# Mutational analysis of a minibinder against an ArsR-type helix-turn-helix protein

The target was an HTH arsR-type domain-containing protein, represented by a sequence that may cover only one domain. Its binding site comprised helices and adjoining loops, where nonpolar side chains lay among polar and positively charged ones.

Target sequence: MDYGCGVTTTAGYEAYEGAGELLRALSAPIRVAIVTELAGGERCVHELVDKLGAPQPLVSQHLRVLRGAGVVRGARRGREIAYTLVDEHIAHIVADAVSHAREAHVRERGSTAAAHDGGERAIEEKH

Starting 85-residue minibinder: SNEWLLRWFTKRSLREFIENVAEFFEDLADDDDDDDIDELLEELENAIELVEKVAEATDDDELKEIAEEAKELLEKVYKKFKKKR

This is the structural model for those sequences.
Amino acid sequence: MDYGCGVTTTAGYEAYEGAGELLRALSAPIRVAIVTELAGGERCVHELVDKLGAPQPLVSQHLRVLRGAGVVRGARRGREIAYTLVDEHIAHIVADAVSHAREAHVRERGSTAAAHDGGERAIEEKH
Amino acid sequence: SNEWLLRWFTKRSLREFIENVAEFFEDLADDDDDDDIDELLEELENAIELVEKVAEATDDDELKEIAEEAKELLEKVYKKFKKKR
């Protein structure tokens, strides 16, 4: 009965729900940064801490959010857990979002004022 | 100094962090998993310490109040989780 009328329409809707949950999981700047680093390869918590300059309890908690959302997976390696992205689609989505934001920022600077350029420290000097 | 922490914490992001930490550990406190309790207690202590450092570092009265309320909440979770031990 449930098979007869709604299965194909509900399958399409389930994909939209899954995509929405993924985007919600990616909606915090720290989680965007974590995914960006994992796109470059497998990392343990302390490597992410060092690369992001973020406190370990914060990084660990956001990894839990990402893992619960199916964005990353962890594998135990000795005393540590090594994290990877579950697939390359996630890396591409995040990279495109960052590129989009960067391009919007460049257009705004070019059209409004050069003095707008006061906050570049947040963009990342440590790399 | 701990001012570098303020890069990562607005009022909104601190609330999100605290709520996620508290929810995760309260769910574990109701579950039957004794093997990692010492590690989990250490993680919770580190989260409390982080929140204390944010409260100390900020000049924003609202952010300080949020951090202080968060410390009280996380300490309640810690006591509940420690009883499981």

On the target, I30, A54, P55, P57, L58 and V65 offered nonpolar surface, Q61 and H62 polar groups, and R31 and R64 positive charge. All structures and outcomes described here were computed, by predicting each complex and assessing its interface, and none was measured.

Each design was made from, and compared with, the best one so far, called the baseline. Residues belong to the binder unless identified as the target's.

## W to M at position 4, E to D at 16 and E to A at 43

W4, in the first helix, rested on target A54 and P55, while E16 and E43 formed salt bridges with target R31 and R64, respectively. The design greatly underperformed the starting sequence in silico and could not be placed reliably on the target. Losing a ring and a charge while shortening another acidic side chain may have disturbed several anchors at once.

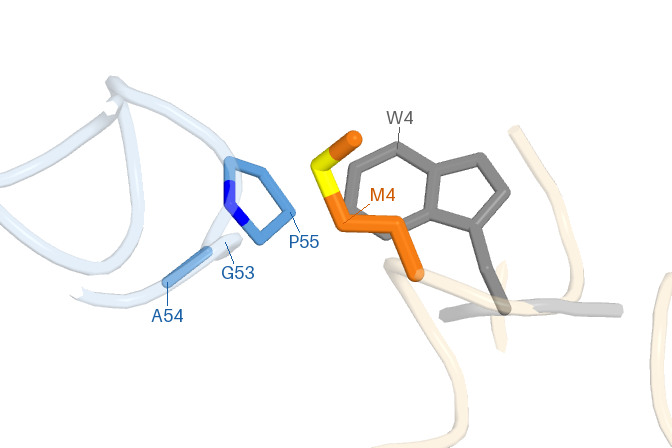
W to M at position 4 beside target G53, A54 and P55, with the old side chain gray, the new one orange and target residues blue. Here and below, any dashes link polar atoms that lie close in one sampled model; the text goes by what most predictions agree on, which may be fewer bonds.

## R to K at position 7, F to S at 17 and V to I at 21

R7 had no steady partner. In the second helix, F17 lay against target P57, L58 and Q61, and V21 also met that glutamine. In silico, this combination underperformed by a wide margin, leaving the binding mode uncertain. Serine probably could not fill the space of the phenyl ring, although that mutation was not isolated.

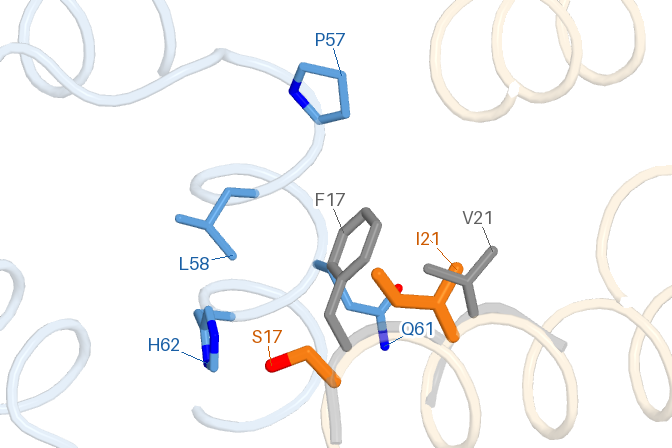
F to S at position 17 and V to I at 21, overlaid on the baseline pose near target P57, L58, Q61 and H62.

## N to V at position 20

N20, in the second helix, touched target Q61 and V65 and made a backbone hydrogen bond to the former. The valine design greatly outperformed the baseline in silico and replaced it. V20 kept both neighbours without the hydrogen bond. Elsewhere, E16 gained contact with target H62, and W8 exchanged packing against target G53 and P55 for target A33. A small nonpolar side chain plausibly suited the target's valine better than an amide, which is costly to withdraw from water.

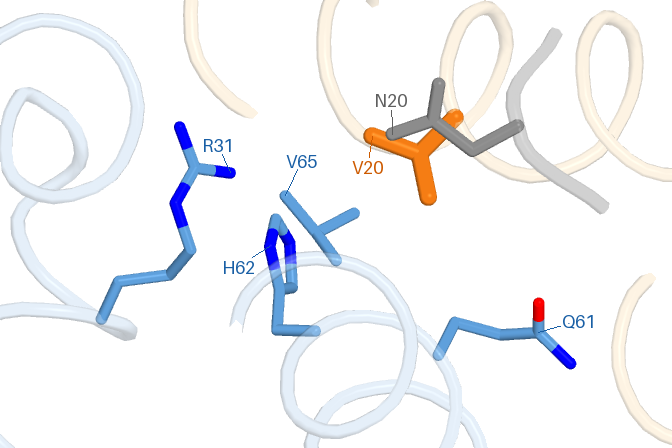
N to V at position 20, with target R31, Q61, H62 and V65.

## L to A at position 5, E to P at 16 and E to M at 43

L5 touched target P55, E16 engaged target R31 and H62, and E43, in the third helix, paired with target R64. These mutations underperformed severely in silico, and no dependable complex emerged. Both salt-bridging charges had been removed, and proline may also have distorted the second helix.

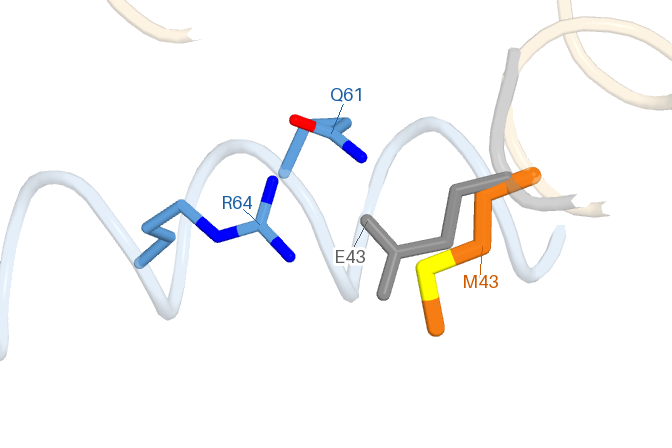
E to M at position 43, overlaid on the baseline pose near target Q61 and R64.

## V to E at position 20

V20 sat against target Q61 and V65. With glutamate there, the design greatly underperformed in silico. E20 regained the backbone hydrogen bond to target Q61 and formed a salt bridge with target R31, but valine's packing disappeared, E16 lost target R31 and H62, and W8 reverted to its starting contacts. The new salt bridge apparently just displaced an existing one, at the cost of nonpolar contact.

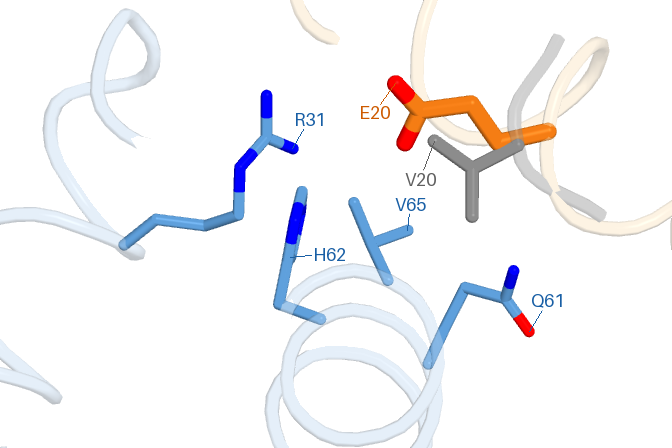
V to E at position 20, with target R31, Q61, H62 and V65.

## F to Y at position 9, F to V at 17 and F to P at 24

F9, in a loop, touched target L58; F17 covered target P57, L58 and Q61; and F24 lay along target R64. The result underperformed heavily in silico, with no trustworthy placement. The loss of two rings and the introduction of proline into a helix were plausible but inseparable causes.

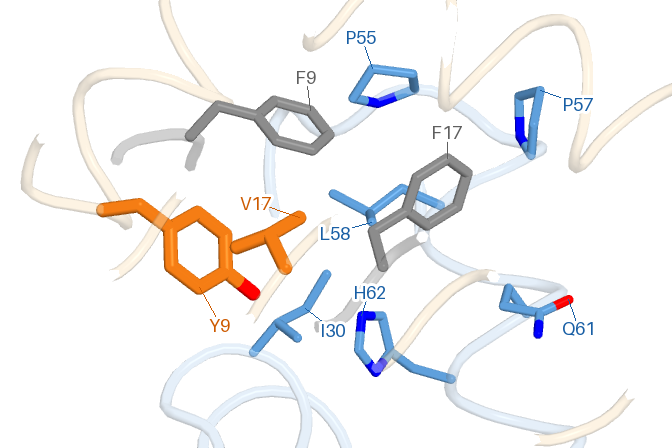
F to V at position 17 and F to Y at 9, near target I30, P55, P57, L58 and Q61.

## E to A at position 16, F to M at 17 and F to Y at 24

Along the second helix, E16 met target R31 and H62, F17 the patch around target L58, and F24 target R64. In silico the design underperformed markedly, and its orientation was unresolved. Methionine and tyrosine preserved much of the nonpolar character, which suggested that exact shape, the charge at position 16, or both mattered.

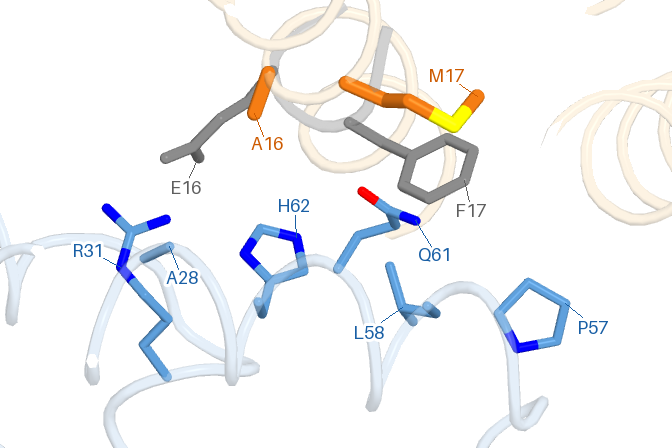
F to M at position 17 and E to A at 16, overlaid on the baseline pose near target R31, P57, L58, Q61 and H62.

## A to T at position 47

A47, in the third helix, made no consistent contact with the target. Threonine underperformed it in silico. T47 only grazed target P57, and E16 lost its contact with target H62. A larger, beta-branched residue may have fitted this helix less well and subtly altered how the binder sat.

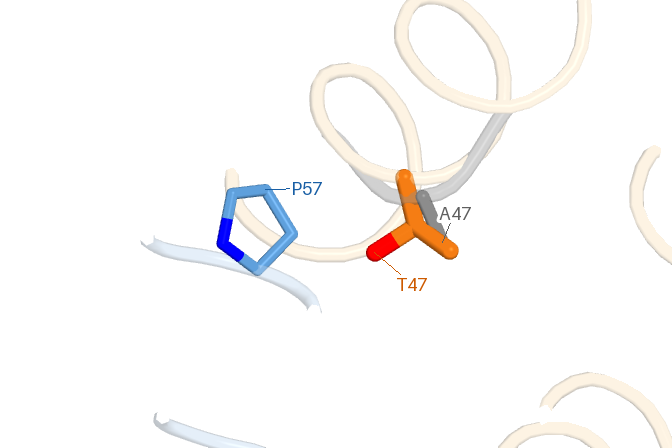
A to T at position 47, beside target P57.

## E to F at position 16, F to R at 17 and E to D at 43

E16 and E43 paired with target R31 and R64, while F17 covered target P57, L58 and Q61. The design substantially underperformed in silico and yielded no credible binding mode. Removing an acid and adding an arginine probably suited neither the site's positive charges nor its nonpolar patch.

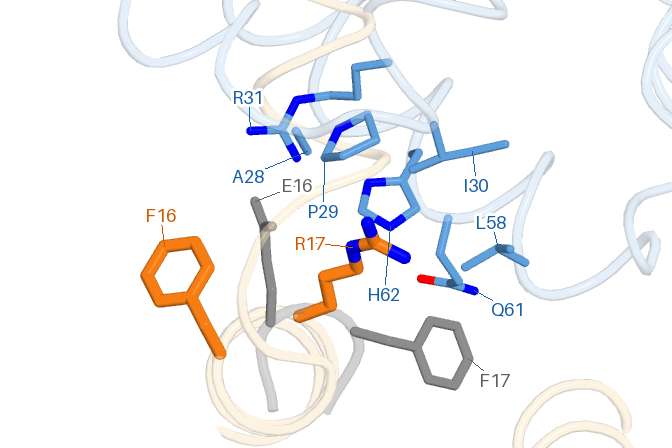
F to R at position 17 and E to F at 16, overlaid on the baseline pose near target I30, R31, L58, Q61 and H62.

## W to V at position 4, F to I at 9 and E to S at 43

W4 contacted target A54 and P55, F9 target L58, and E43 target R64. This set also underperformed greatly in silico, without a reliable arrangement of the chains. The smaller aliphatic residues may have lacked the reach of the rings, and serine could not supply a salt bridge.

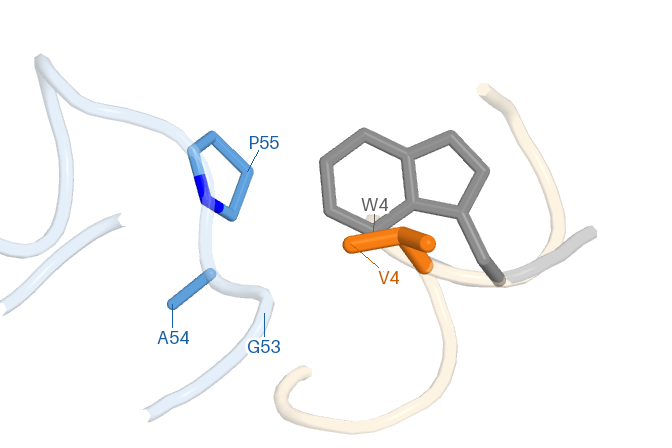
W to V at position 4, with target G53, A54 and P55.

## R to E at position 7, E to N at 16 and N to S at 46

R7 brushed target L52 and G53, E16 engaged target R31 and H62, and N46 rested on target P57. In silico, the mutant underperformed sharply, and its position remained uncertain. Neutralising E16 was one possible cause, though the charge reversal and the smaller serine could also have contributed.

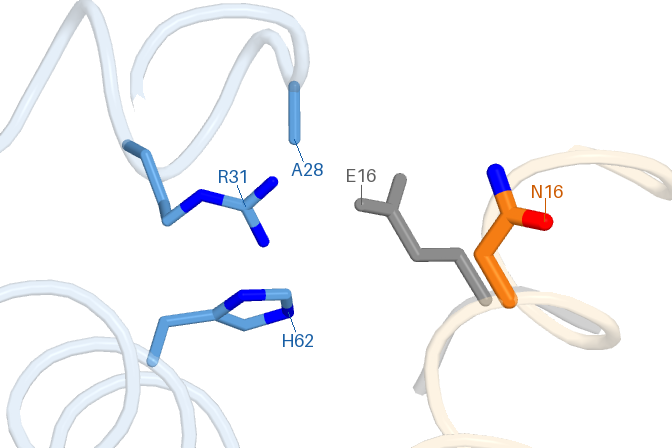
E to N at position 16, overlaid on the baseline pose near target A28, R31 and H62.

## F to W at position 24

The ring of F24 lay against target R64. Enlarging it gave a design that greatly underperformed in silico. W24 still touched that arginine, and E43 even gained a hydrogen bond to target Q61, so the contacts did not explain the result.

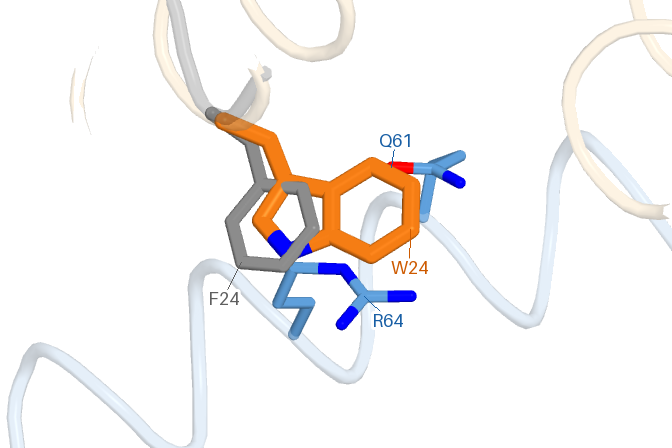
F to W at position 24, with target Q61 and R64.

## L to N at position 6, E to D at 39 and K to R at 79

L6, E39 and K79, in the first, third and fourth helices, had no steady target partners. The design outperformed the baseline in silico, and all three mutations were carried forward alongside V20. The new residues likewise stayed off the target, but R7 and W8 gained hydrogen bonds to the backbone of target L52, while W4 lost target A54 and L5 lost target P55. The first helix may have settled more favorably, though no single mutation could be credited.

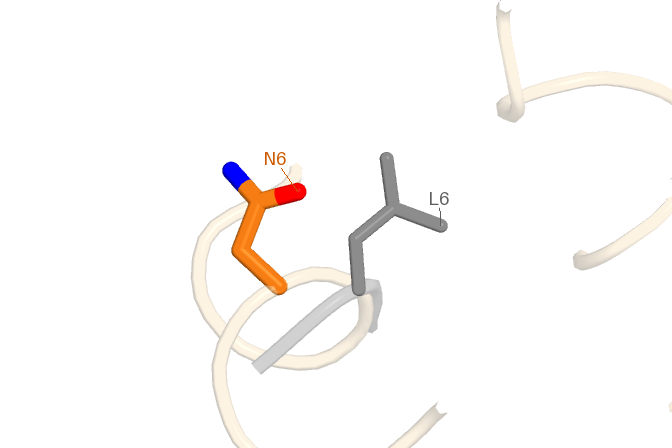
L to N at position 6, with no target residue near enough to draw.

## V to E at position 20, E to Q at 42 and N to A at 46

V20 touched target Q61 and V65, N46 touched target P57, and E42 had no stable contact. The combination underperformed the new baseline by far in silico. A46 retained target P57 and E20 retained target V65, but E20 again took target R31 from E16. Contacts between E16 and target H62, and between F17 and target P57, also vanished. The resemblance to the single glutamate mutation pointed to competition for the arginine.

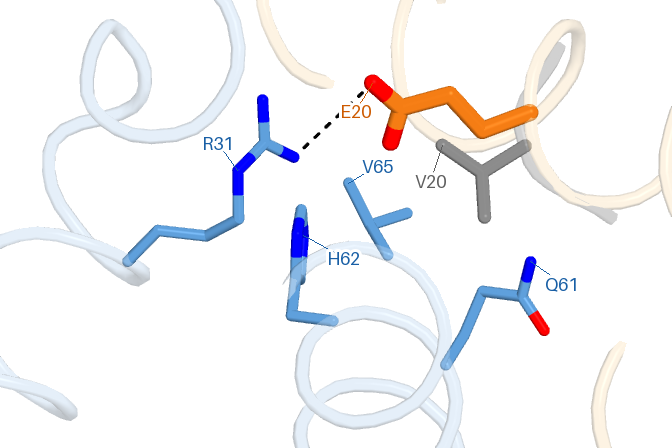
V to E at position 20, among target R31, Q61, H62 and V65.

## F to Y at position 25

F25, in the second helix, only skimmed target Q61 and R64. Tyrosine underperformed drastically in silico, leaving no well-defined complex. Such marginal contacts offered little explanation, although the added hydroxyl might have disturbed the binder's own packing.

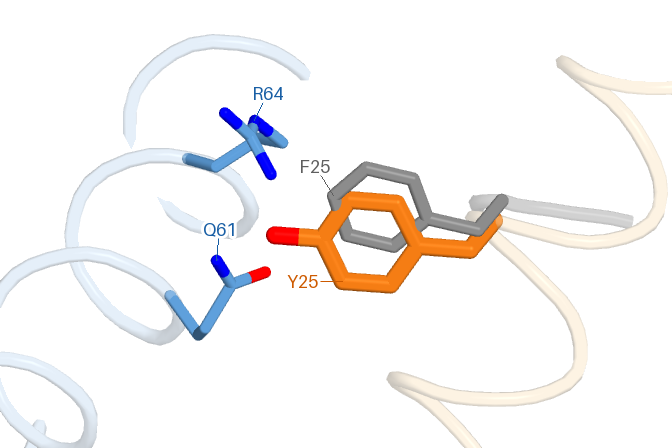
F to Y at position 25, overlaid on the baseline pose near target Q61 and R64.

## A to T at position 47 in the updated baseline

A47 now made glancing contact with target P57. In this background threonine underperformed greatly in silico, and the binder could no longer be placed with confidence. Both threonine designs were consistent with limited room at this position.

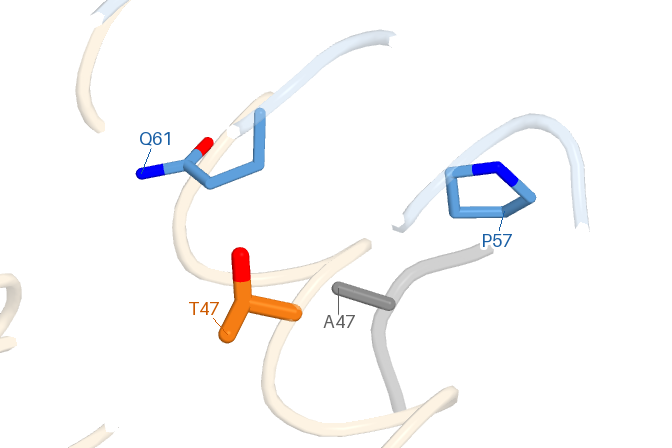
A to T at position 47, with target P57 and Q61.

## R to L at position 7, E to K at 16 and F to L at 17

R7 hydrogen-bonded to the backbone of target L52, E16 engaged target R31 and H62, and F17 covered target P57, L58 and Q61. In silico, the design underperformed heavily. The binder shifted, and none of the new residues held a steady contact. W4 reached target L58, N46 bonded to the backbone of target P57, and W8 left target G53, A54 and L58 for target P29. Repulsion between lysine and target R31, together with the missing ring, may have driven the move.

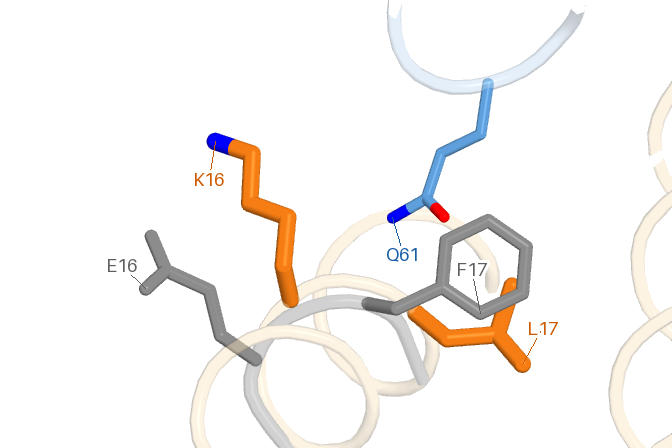
F to L at position 17 and E to K at 16 near target Q61, with the baseline overlaid on the variant's pose.

## L to H at position 40, E to Q at 42 and F to L at 81

L40 and E42, in the third helix, and F81, in the fourth, lacked persistent target contacts. This design outperformed the baseline in silico, and its mutations were kept. The replacements made no steady contacts either, so the interface did not account for the gain.

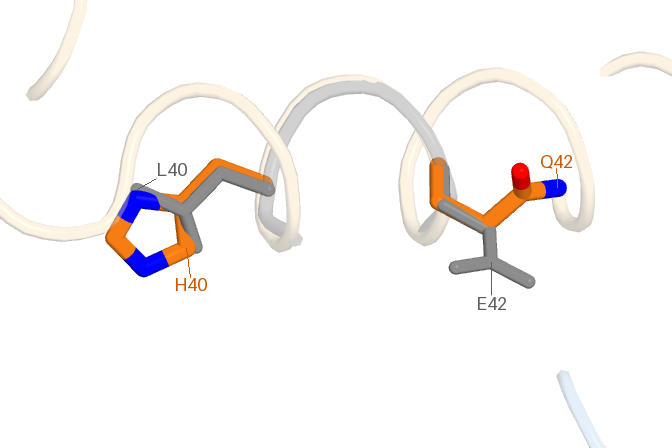
L to H at position 40 and E to Q at 42, with no target residue near enough to draw.

## The resulting design and the target's preferences

The last design was the best overall and greatly outperformed the start in silico, with a confidently predicted interface. It carried N6, V20, D39, H40, Q42, R79 and L81, of which only V20 steadily touched the target.

Final sequence: SNEWLNRWFTKRSLREFIEVVAEFFEDLADDDDDDDIDDHLQELENAIELVEKVAEATDDDELKEIAEEAKELLEKVYRKLKKKR

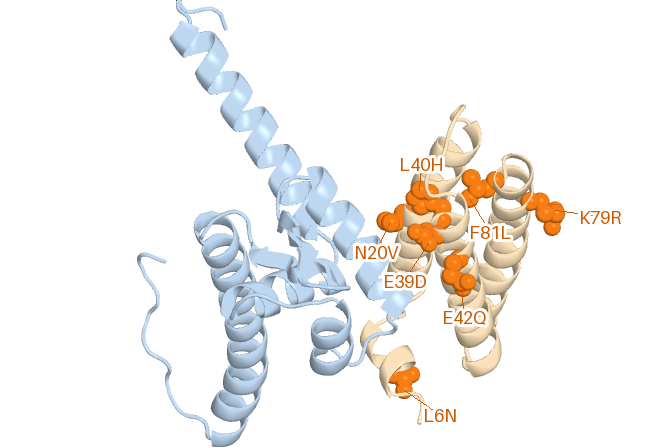
The final complex, with the target pale blue, the binder pale orange and side chains that differ from the start as orange spheres.

The predictions favored aromatic and aliphatic cover for the target's nonpolar surface. W8, which was never mutated, spanned target I30, A33, L52, A54 and L58 and, like R7, hydrogen-bonded to the target backbone. W4, F9, F17, N46 and L50 together covered target P55, P57 and L58. Beside target Q61 and V65, valine was preferred at position 20 over asparagine or glutamate, with V21 also touching the glutamine. Glutamates at 16 and 43 complemented target R31 and R64, although they, like W4, F9 and F17, were only changed alongside other residues.

The predictions disfavored a competing acid at position 20, tryptophan at 24, tyrosine at 25, threonine at 47, and combinations that removed interface rings or salt bridges. Overall, they favored a closely fitted nonpolar face with one acidic partner for each of the two target arginines.